# Mutating a nanobody against MsrB

The target is peptide methionine sulfoxide reductase MsrB.

Target sequence: MKSKLSFSKTEEEWRAELTSEQYAILREHGTERPFSGALLYENREGEYCCGGCGAPLFPAATKFDAGCGWPSFYQAVPNAIRYLEDRSHGMVRTEIRCAQCDGHLGHVFNDGPMPTGQRYCVNSLSMTFIARDGTATKG

Starting nanobody, numbered sequentially rather than by an antibody scheme: EVQLVESGGGLVQPGRSLTLSCAASGFLSDFDLVGWYRQAPGKQRELVAAILEGKTKYADSVKGRFTISRDNAKNSIYLQMNSLRPEDTALYYCAARGLYSMMLYWGQGTQVTVSS

Backbone model:
């Protein structure tokens, strides 16, 4: 089935609602400085949600320490992620975006741990963490 | 494309030292992060030590025993491993990452075995 984005905002609306740093990542496809993210060492139970639209993206149980400088997960919430080939800068990578709002999240690689072998490498600034008690922490 | 080649592994007794070397085919100055990872049998690969913009990071299990260093003239990084323990037994990989790409380049690994 051909998916349609179920969430739509203009870029003017995004710019007004996101911090400049969030906008640069989610809408302009930037990459945050490694080891800078507020959620890099977040270890509480909960869920990592899209910083733009709030959609659940990664369960905290799938987070692992990849040692690479960005929050990393071995598995996403089913159907939460849109995958695109990225051939920029002479590399072949797979870009990941929020399936709901099309926000840029980062990249996924096949050098991850069991059980999936995948490493979702995600900008902290693209996410909001929602703890089990409902407390939100921006990335 | 970057190629990384590790050397210096081997069989050593507990309490002894080894130095691992990693030679790069490209300039190490082109990378945001260079470092060492290891994978023990039946375990996940883990970061051991890294250099990011002149700052070093170590896994807690190796702090005070291992030292990472680099030599720009030789385009190499090193891992000095002192006071080796059986739990340090692993395949050790050199890794590098370019310019905010999130992509890691990996060497083939060098085996370190610590056994009496």
């Amino acid at each position: 089935m051909k998916s349609k984005l179920s969430f739509s905002k203009t870029e003017e609306e995004w710019r007004a609602e996101l911090t400049s740093e969030q906008y640069a990542i989610l809408r302009e496809h930037g990459t945050e400085r490694p080891f800078s993210g507020a959620l890099l060492y977040e270890n509480r139970e909960g869920e990592y949600c899209c910083g733009g639209c709030g959609a659940p993206l990664f369960p905290a149980a799938t987070k692992f320490d990849a040692g690479c400088g960005w929050p990393s997960f071995y598995q996403a919430v089913p159907n939460a992620i849109r995958y695109l080939e990225d051939r920029s800068h002479g590399m072949v990578r797979t870009e990941i975006r929020c399936a709901q709002c099309d926000g840029h999240l980062g990249h996924v690689f096949n050098d991850g741990p069991m059980p999936t072998g995948q490493r979702y490498c995600v900008n902290s600034l693209s996410m909001t963490f929602i703890a089990r008690d409902g407390t939100a922490t921006k990335g | 494309e970057v190629q990384l080649v590790e050397s210096g592994g081997g069989l050593v007794q507990p309490g002894r030292s080894l130095t691992l070397s990693c030679a790069a085919s490209g300039f190490l100055s082109d990378f945001d992060l260079v470092g060492w990872y290891r994978q023990a049998p039946g375990k996940q690969r883990e970061l051991v030590a890294a250099i990011l913009e002149g700052k070093t990071k170590y896994a807690d299990s190796v702090k005070g025993r291992f030292t990472i260093s680099r030599d720009n003239a030789k385009n190499s990084i090193y891992l000095q491993m002192n006071s080796l323990r059986p739990e340090d037994t692993a395949l050790y990989y050199c890794a590098a990452r370019g310019l905010y790409s999130m992509m890691l380049y990996w060497g083939q690994g060098t085996q370190v075995t610590v056994s009496s």

Every structure and binding effect here is a computed prediction, not an experimental finding.

## CDR1, CDR2 and the base of CDR3

We begin with the nanobody mutation Asp32→Asn, which is predicted to be strongly deleterious. Asp32, in CDR1, has no lasting contact with MsrB, yet the variant cannot be placed reliably on the target. The contacts don't explain this, and the starting design remains the running best.

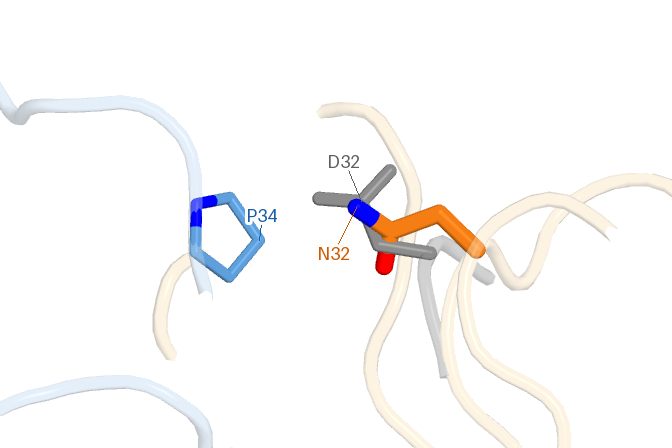
Asp32→Asn overlaid on the earlier pose near target Pro34, with the old side chain gray, the new one orange and the target blue. Each close-up shows one of several predicted models, with close polar atoms joined by dashes; only those that persist from model to model count as bonds in the text.

Next, Leu52→Ser with Arg97→Trp comes out behind in the prediction. Leu52, in CDR2, rests against target Phe35, while Arg97, in CDR3, meets target Pro34 and Trp70 and hydrogen-bonds to the Cys68 backbone. The variant's position is uncertain, and either the small, polar serine or the rigid tryptophan could be responsible.

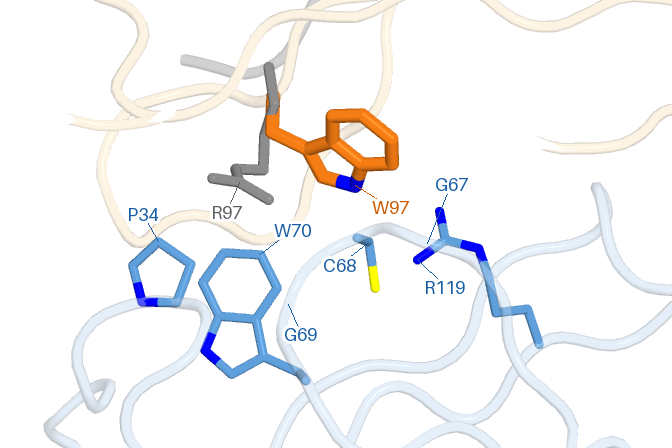
Arg97→Trp beside target Pro34, Cys68, Trp70 and Arg119.

With Leu52→Val and Lys57→Arg, both in CDR2, the nanobody is predicted to bind much more tightly. Before and after, both positions touch target Phe35, and residue 57 hydrogen-bonds to target Tyr41. Compact valine may fit the phenyl ring better, or arginine's flat guanidinium may lie well against it, but this trial cannot separate the two. We carry both forward.

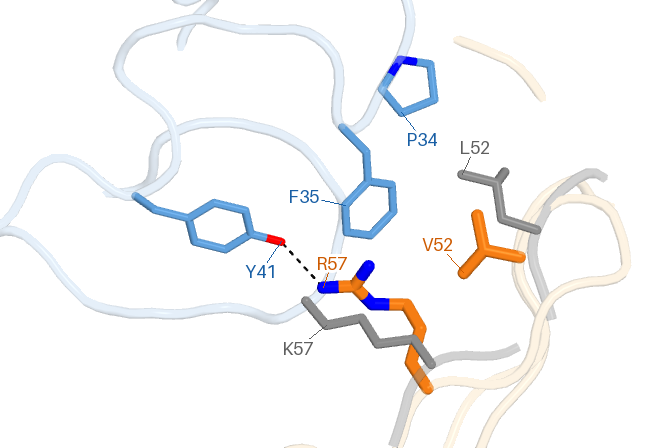
Leu52→Val and Lys57→Arg with target Pro34, Phe35 and Tyr41.

## Along CDR3

The pair Arg97→Tyr and Leu104→Asp is computed to be highly unfavorable. In the running best, Leu104 leans on target Arg119. You might expect aspartate to form a salt bridge there, but no dependable binding arrangement emerges. The cost could lie in giving up hydrophobic packing, Arg97's hydrogen bond, or both.

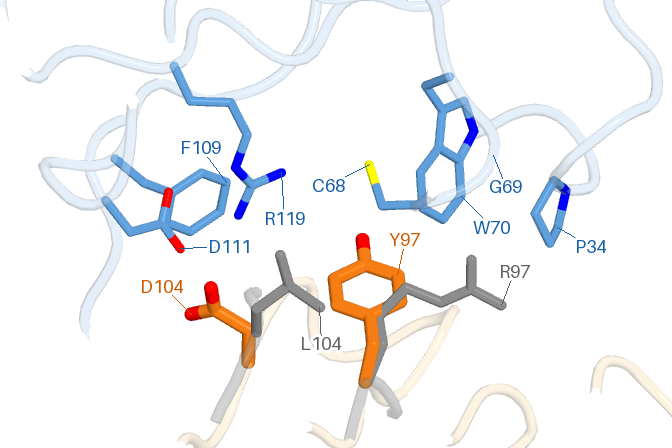
Arg97→Tyr and Leu104→Asp overlaid on the earlier pose, with target Cys68, Trp70, Asp111 and Arg119.

One residue along, Tyr105→Pro sharply reduces predicted binding. The tyrosine only grazes target Met91, but with proline the complex is poorly defined. Proline restricts the backbone and lacks an amide hydrogen, so it may distort CDR3.

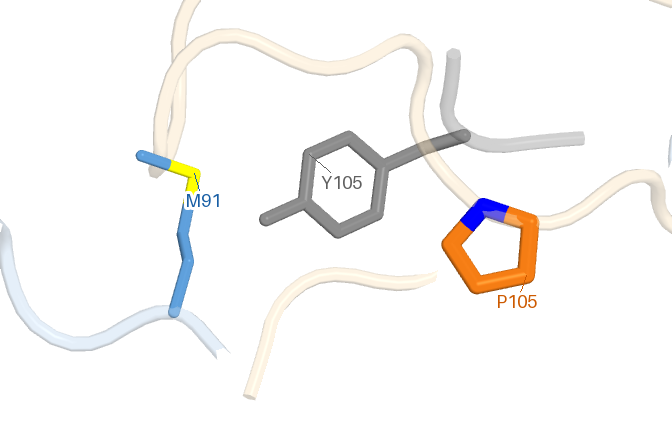
Tyr105→Pro overlaid on the earlier pose near target Met91.

Now take Tyr100→Thr, which comes out far behind in the prediction. The tyrosine lies across target Thr31, Arg33 and Pro34, whereas threonine merely brushes target Arg93. The nanobody shifts, and its Met103 loses contact with that arginine. This suggests that the broad ring helps hold the loop in place.

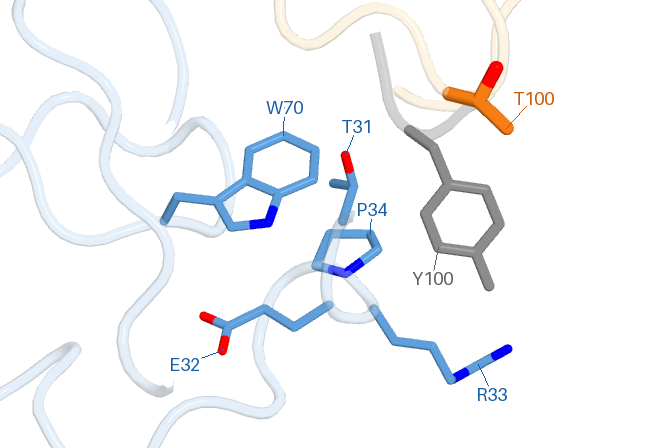
Tyr100→Thr with target Thr31, Arg33, Pro34 and Trp70.

Combining Leu33→Ile in CDR1 with Tyr100→Trp is computed to be unfavorable. Tryptophan keeps the tyrosine's partners and adds target Glu32, and the nanobody's Leu99 now reaches target Pro34. Isoleucine, however, loses the contact Leu33 makes with target Phe35. That loss may outweigh the gains, or the larger ring may itself fit less well.

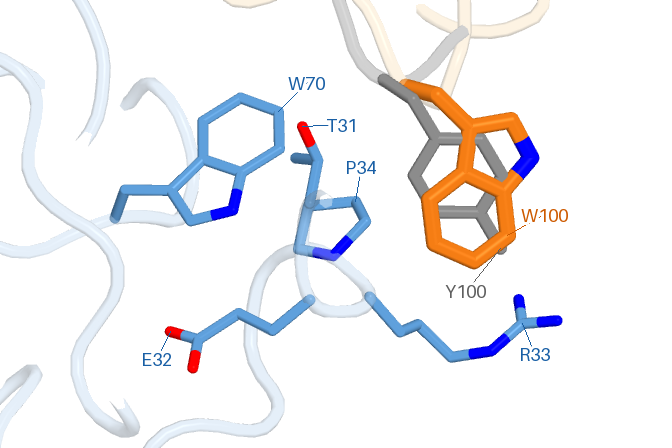
Tyr100→Trp beside target Thr31, Glu32, Arg33 and Pro34.

When Tyr100→Trp comes with Arg97→Phe instead, the variant is predicted to bind far more weakly. It has no trustworthy placement from which to read contacts. Phenylalanine cannot supply arginine's side-chain hydrogen bonding at target Cys68, a plausible cause, although tryptophan may contribute.

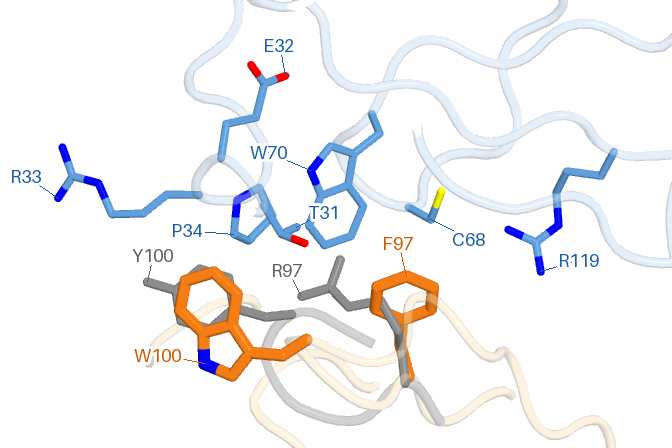
Arg97→Phe and Tyr100→Trp with target Arg33, Pro34, Cys68 and Trp70.

## Around target Arg33, Phe35 and Cys68

The next trial makes Arg57→Lys and Arg97→Lys, and predicted binding is reduced. Lys57 only skims target Phe35 and Tyr41, without the arginine's hydrogen bond. Lys97 sits against target Cys68 and Trp70 but loses Pro34 and the backbone hydrogen bond. Keeping the positive charges is apparently not enough.

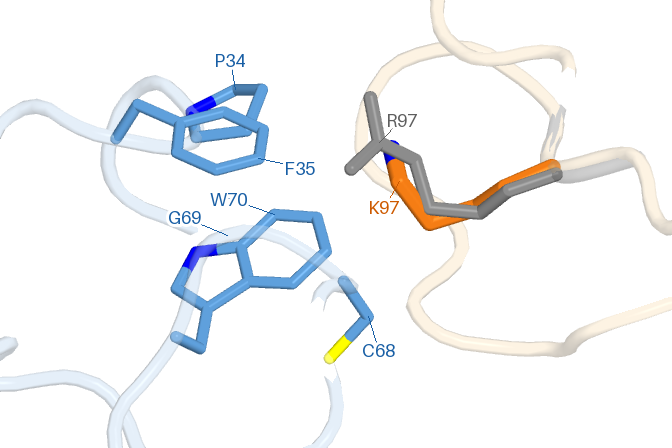
Arg97→Lys near target Pro34, Cys68 and Trp70.

Together, Glu53→Tyr and Arg57→Val in CDR2 are predicted to be severely deleterious. They remove the side chains that form a salt bridge to target Arg33 and a hydrogen bond to target Tyr41, and the binding mode becomes uncertain. Valine may be too short, or tyrosine too bulky.

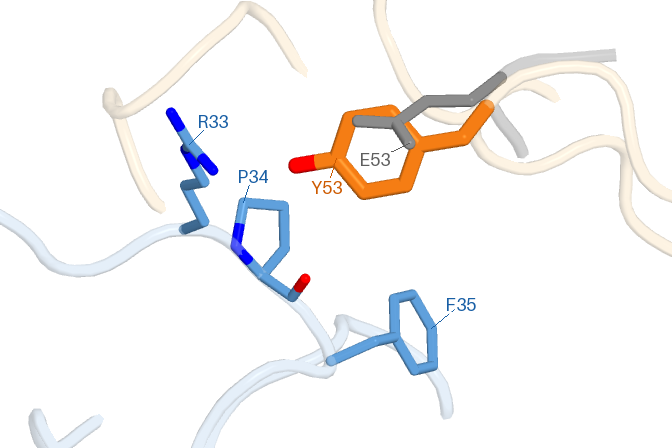
Glu53→Tyr with target Arg33, Pro34 and Phe35.

Glu53→Gly, on its own, comes out ahead in the prediction. The salt bridge to target Arg33 disappears and glycine makes no stable contact, but the nanobody's Leu99 gains packing against target Pro34. An exposed salt bridge can be worth little in water, and glycine may let the loops settle differently. Gly53 joins the running best.

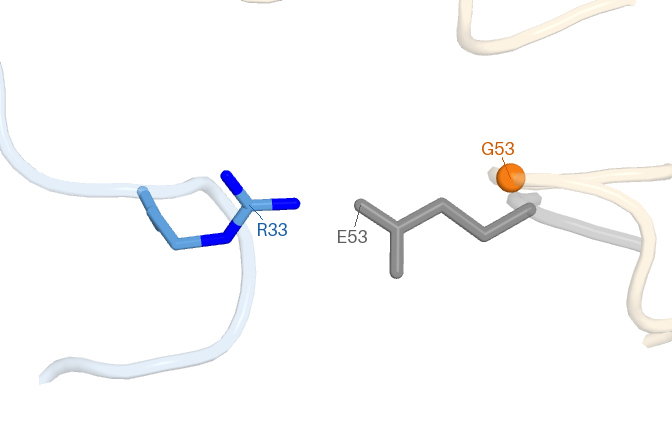
Glu53→Gly beside target Arg33.

Back in CDR3, Leu104→Phe is computed to be very unfavorable. Leucine lies against target Arg119, while the phenylalanine variant finds no convincing position. Both residues are hydrophobic, so shape may matter, at least in this version of the loop.

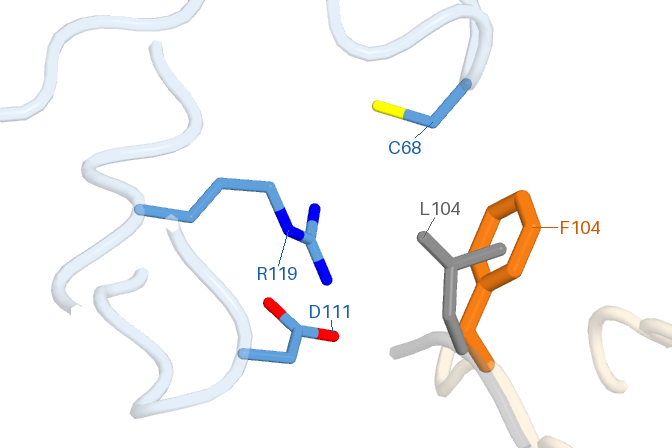
Leu104→Phe overlaid on the earlier pose, with target Cys68, Asp111 and Arg119.

A variant carrying Arg57→Lys and Arg97→Met is predicted to bind more weakly. This time Lys57 keeps the interactions with target Phe35 and Tyr41. Met97, like lysine before it, touches target Cys68 and Trp70 but lacks the Pro34 contact and backbone hydrogen bond. The repeated loss points toward position 97, though neither trial isolates it.

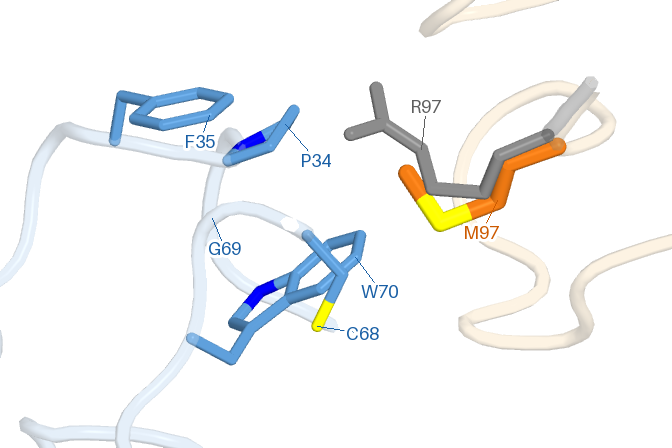
Arg97→Met near target Pro34, Cys68 and Trp70.

## The periphery and the contact loops

Phe31→Tyr in CDR1, together with Gly98→Lys in CDR3, is predicted to be beneficial. Neither position holds a persistent contact with MsrB before or after, so the contacts offer no explanation. An effect on loop conformation is possible. Both mutations enter the running best.

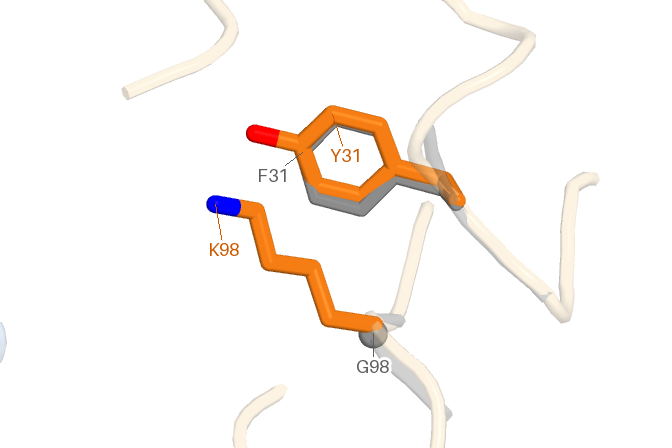
Phe31→Tyr and Gly98→Lys, with no target residue close enough to draw.

We then try the reversion Val52→Leu, and predicted binding is greatly reduced. Both side chains meet target Phe35, so the difference presumably lies in how they fit. Because Arg57 stays in place, this trial shows that valine matters in its own right in the current design.

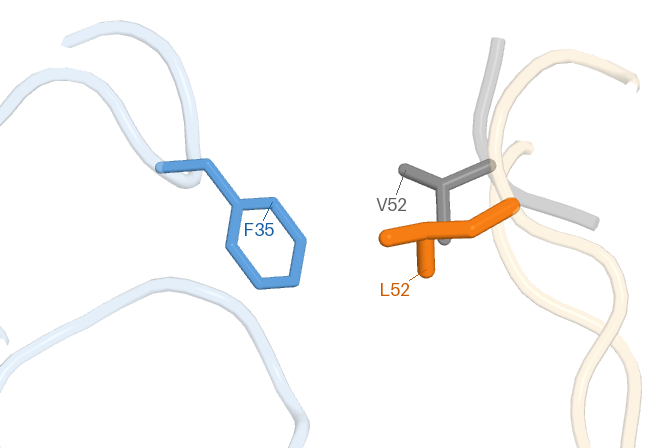
Val52→Leu beside target Phe35.

With Leu33→Met and Ser101→Ile, predicted binding is essentially unchanged. Leu33 by now only brushes target Gly67 and Cys68, and methionine makes fuller contact with Cys68. Ile101, in CDR3, keeps target Met91 and adds His89, but loses the backbone hydrogen bond to target Arg93. The nanobody's Leu47 also leaves target Gly67. Gains and losses may cancel, and neither mutation is kept.

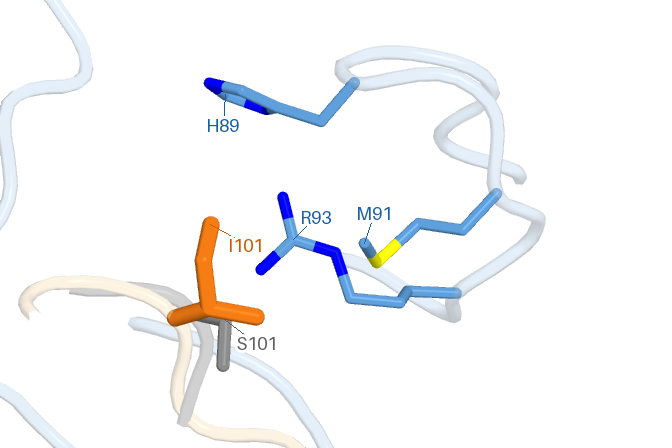
Ser101→Ile with target His89, Met91 and Arg93.

Pairing Leu99→Pro with Leu104→Phe is predicted to be deleterious. Proline gives up Leu99's contact with target Pro34, which may be the cost. Phe104 retains the leucine's current partners, target Cys68 and Arg119, and the nanobody's Tyr37 gains a hydrogen bond to the backbone of target Gly67. So the ring can be accommodated here, though the pair brings no advantage.

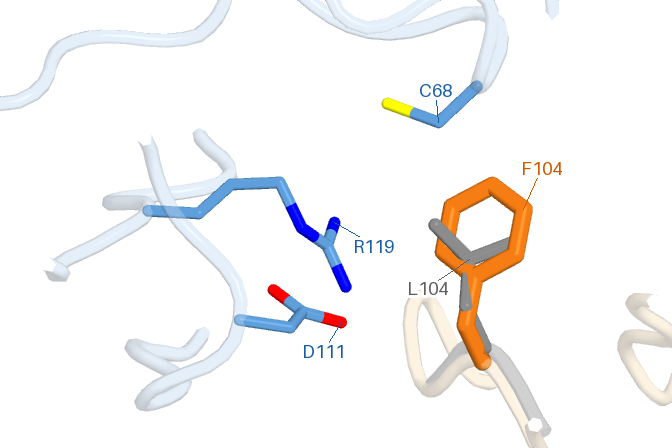
Leu104→Phe among target Cys68, Asp111 and Arg119.

Arg97→Trp plus Tyr100→Asp falls far behind in the prediction. Both original residues touch target Pro34, and without them the nanobody has no well-defined placement. Aspartate removes an aromatic surface and may repel target Glu32, while tryptophan probably cannot reproduce arginine's bond to the target backbone.

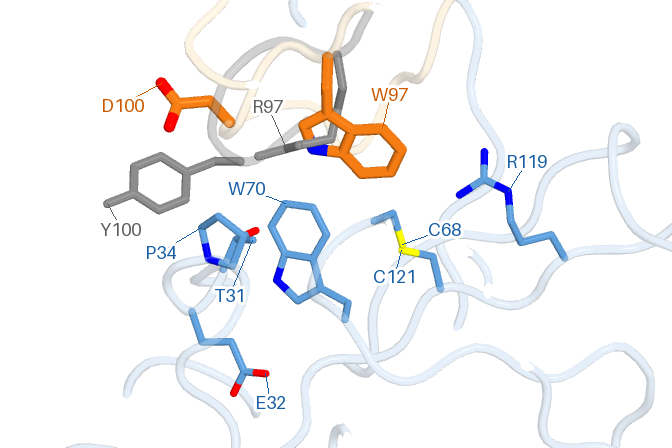
Arg97→Trp and Tyr100→Asp with target Glu32, Pro34, Cys68 and Trp70.

## The whole interface

The best design overall carries Phe31→Tyr, Leu52→Val, Glu53→Gly, Lys57→Arg and Gly98→Lys. It is predicted to bind much more tightly than the starting nanobody, with a confidently modelled interface.

Final sequence: EVQLVESGGGLVQPGRSLTLSCAASGFLSDYDLVGWYRQAPGKQRELVAAIVGGKTRYADSVKGRFTISRDNAKNSIYLQMNSLRPEDTALYYCAARKLYSMMLYWGQGTQVTVSS

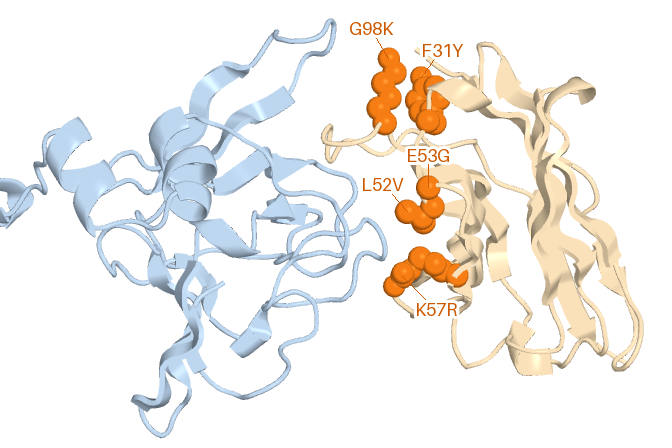
The final complex, with MsrB pale blue, the nanobody pale orange and the side chains that differ from the start as orange spheres.

So what does MsrB want from a binder? Around target Phe35 and Tyr41, the predictions favor compact valine at nanobody position 52, accompanied by a long hydrogen-bond donor, arginine, at 57. They prefer glycine at 53 to a salt-bridging glutamate, and they favor Tyr31 and Lys98 as a pair, for reasons that remain unclear.

In CDR3, they favor tyrosine at 100 across target Thr31 to Pro34, and leucine at 104 against target Arg119. They also favor arginine at 97, reaching the backbone of target Cys68, although it is only ever replaced alongside another mutation.

Other modelled contacts come from residues that are never mutated. The nanobody's Met102 nestles among target Trp70, Gly106, Phe109 and Cys121, and its Met103 meets target Arg93 and Phe109. Framework residues Tyr37, Gln44, Leu47 and Trp106 engage target Ala66, Pro113, Gly67 and Asp111, respectively.

The predictions argue against asparagine at 32, leucine at 52, small polar residues at 100, phenylalanine at 104 and proline at 105, and every variant with an aromatic residue at 97 falls behind. Throughout, they seem to reward side-chain shape and loop geometry more than added bulk or matched charges.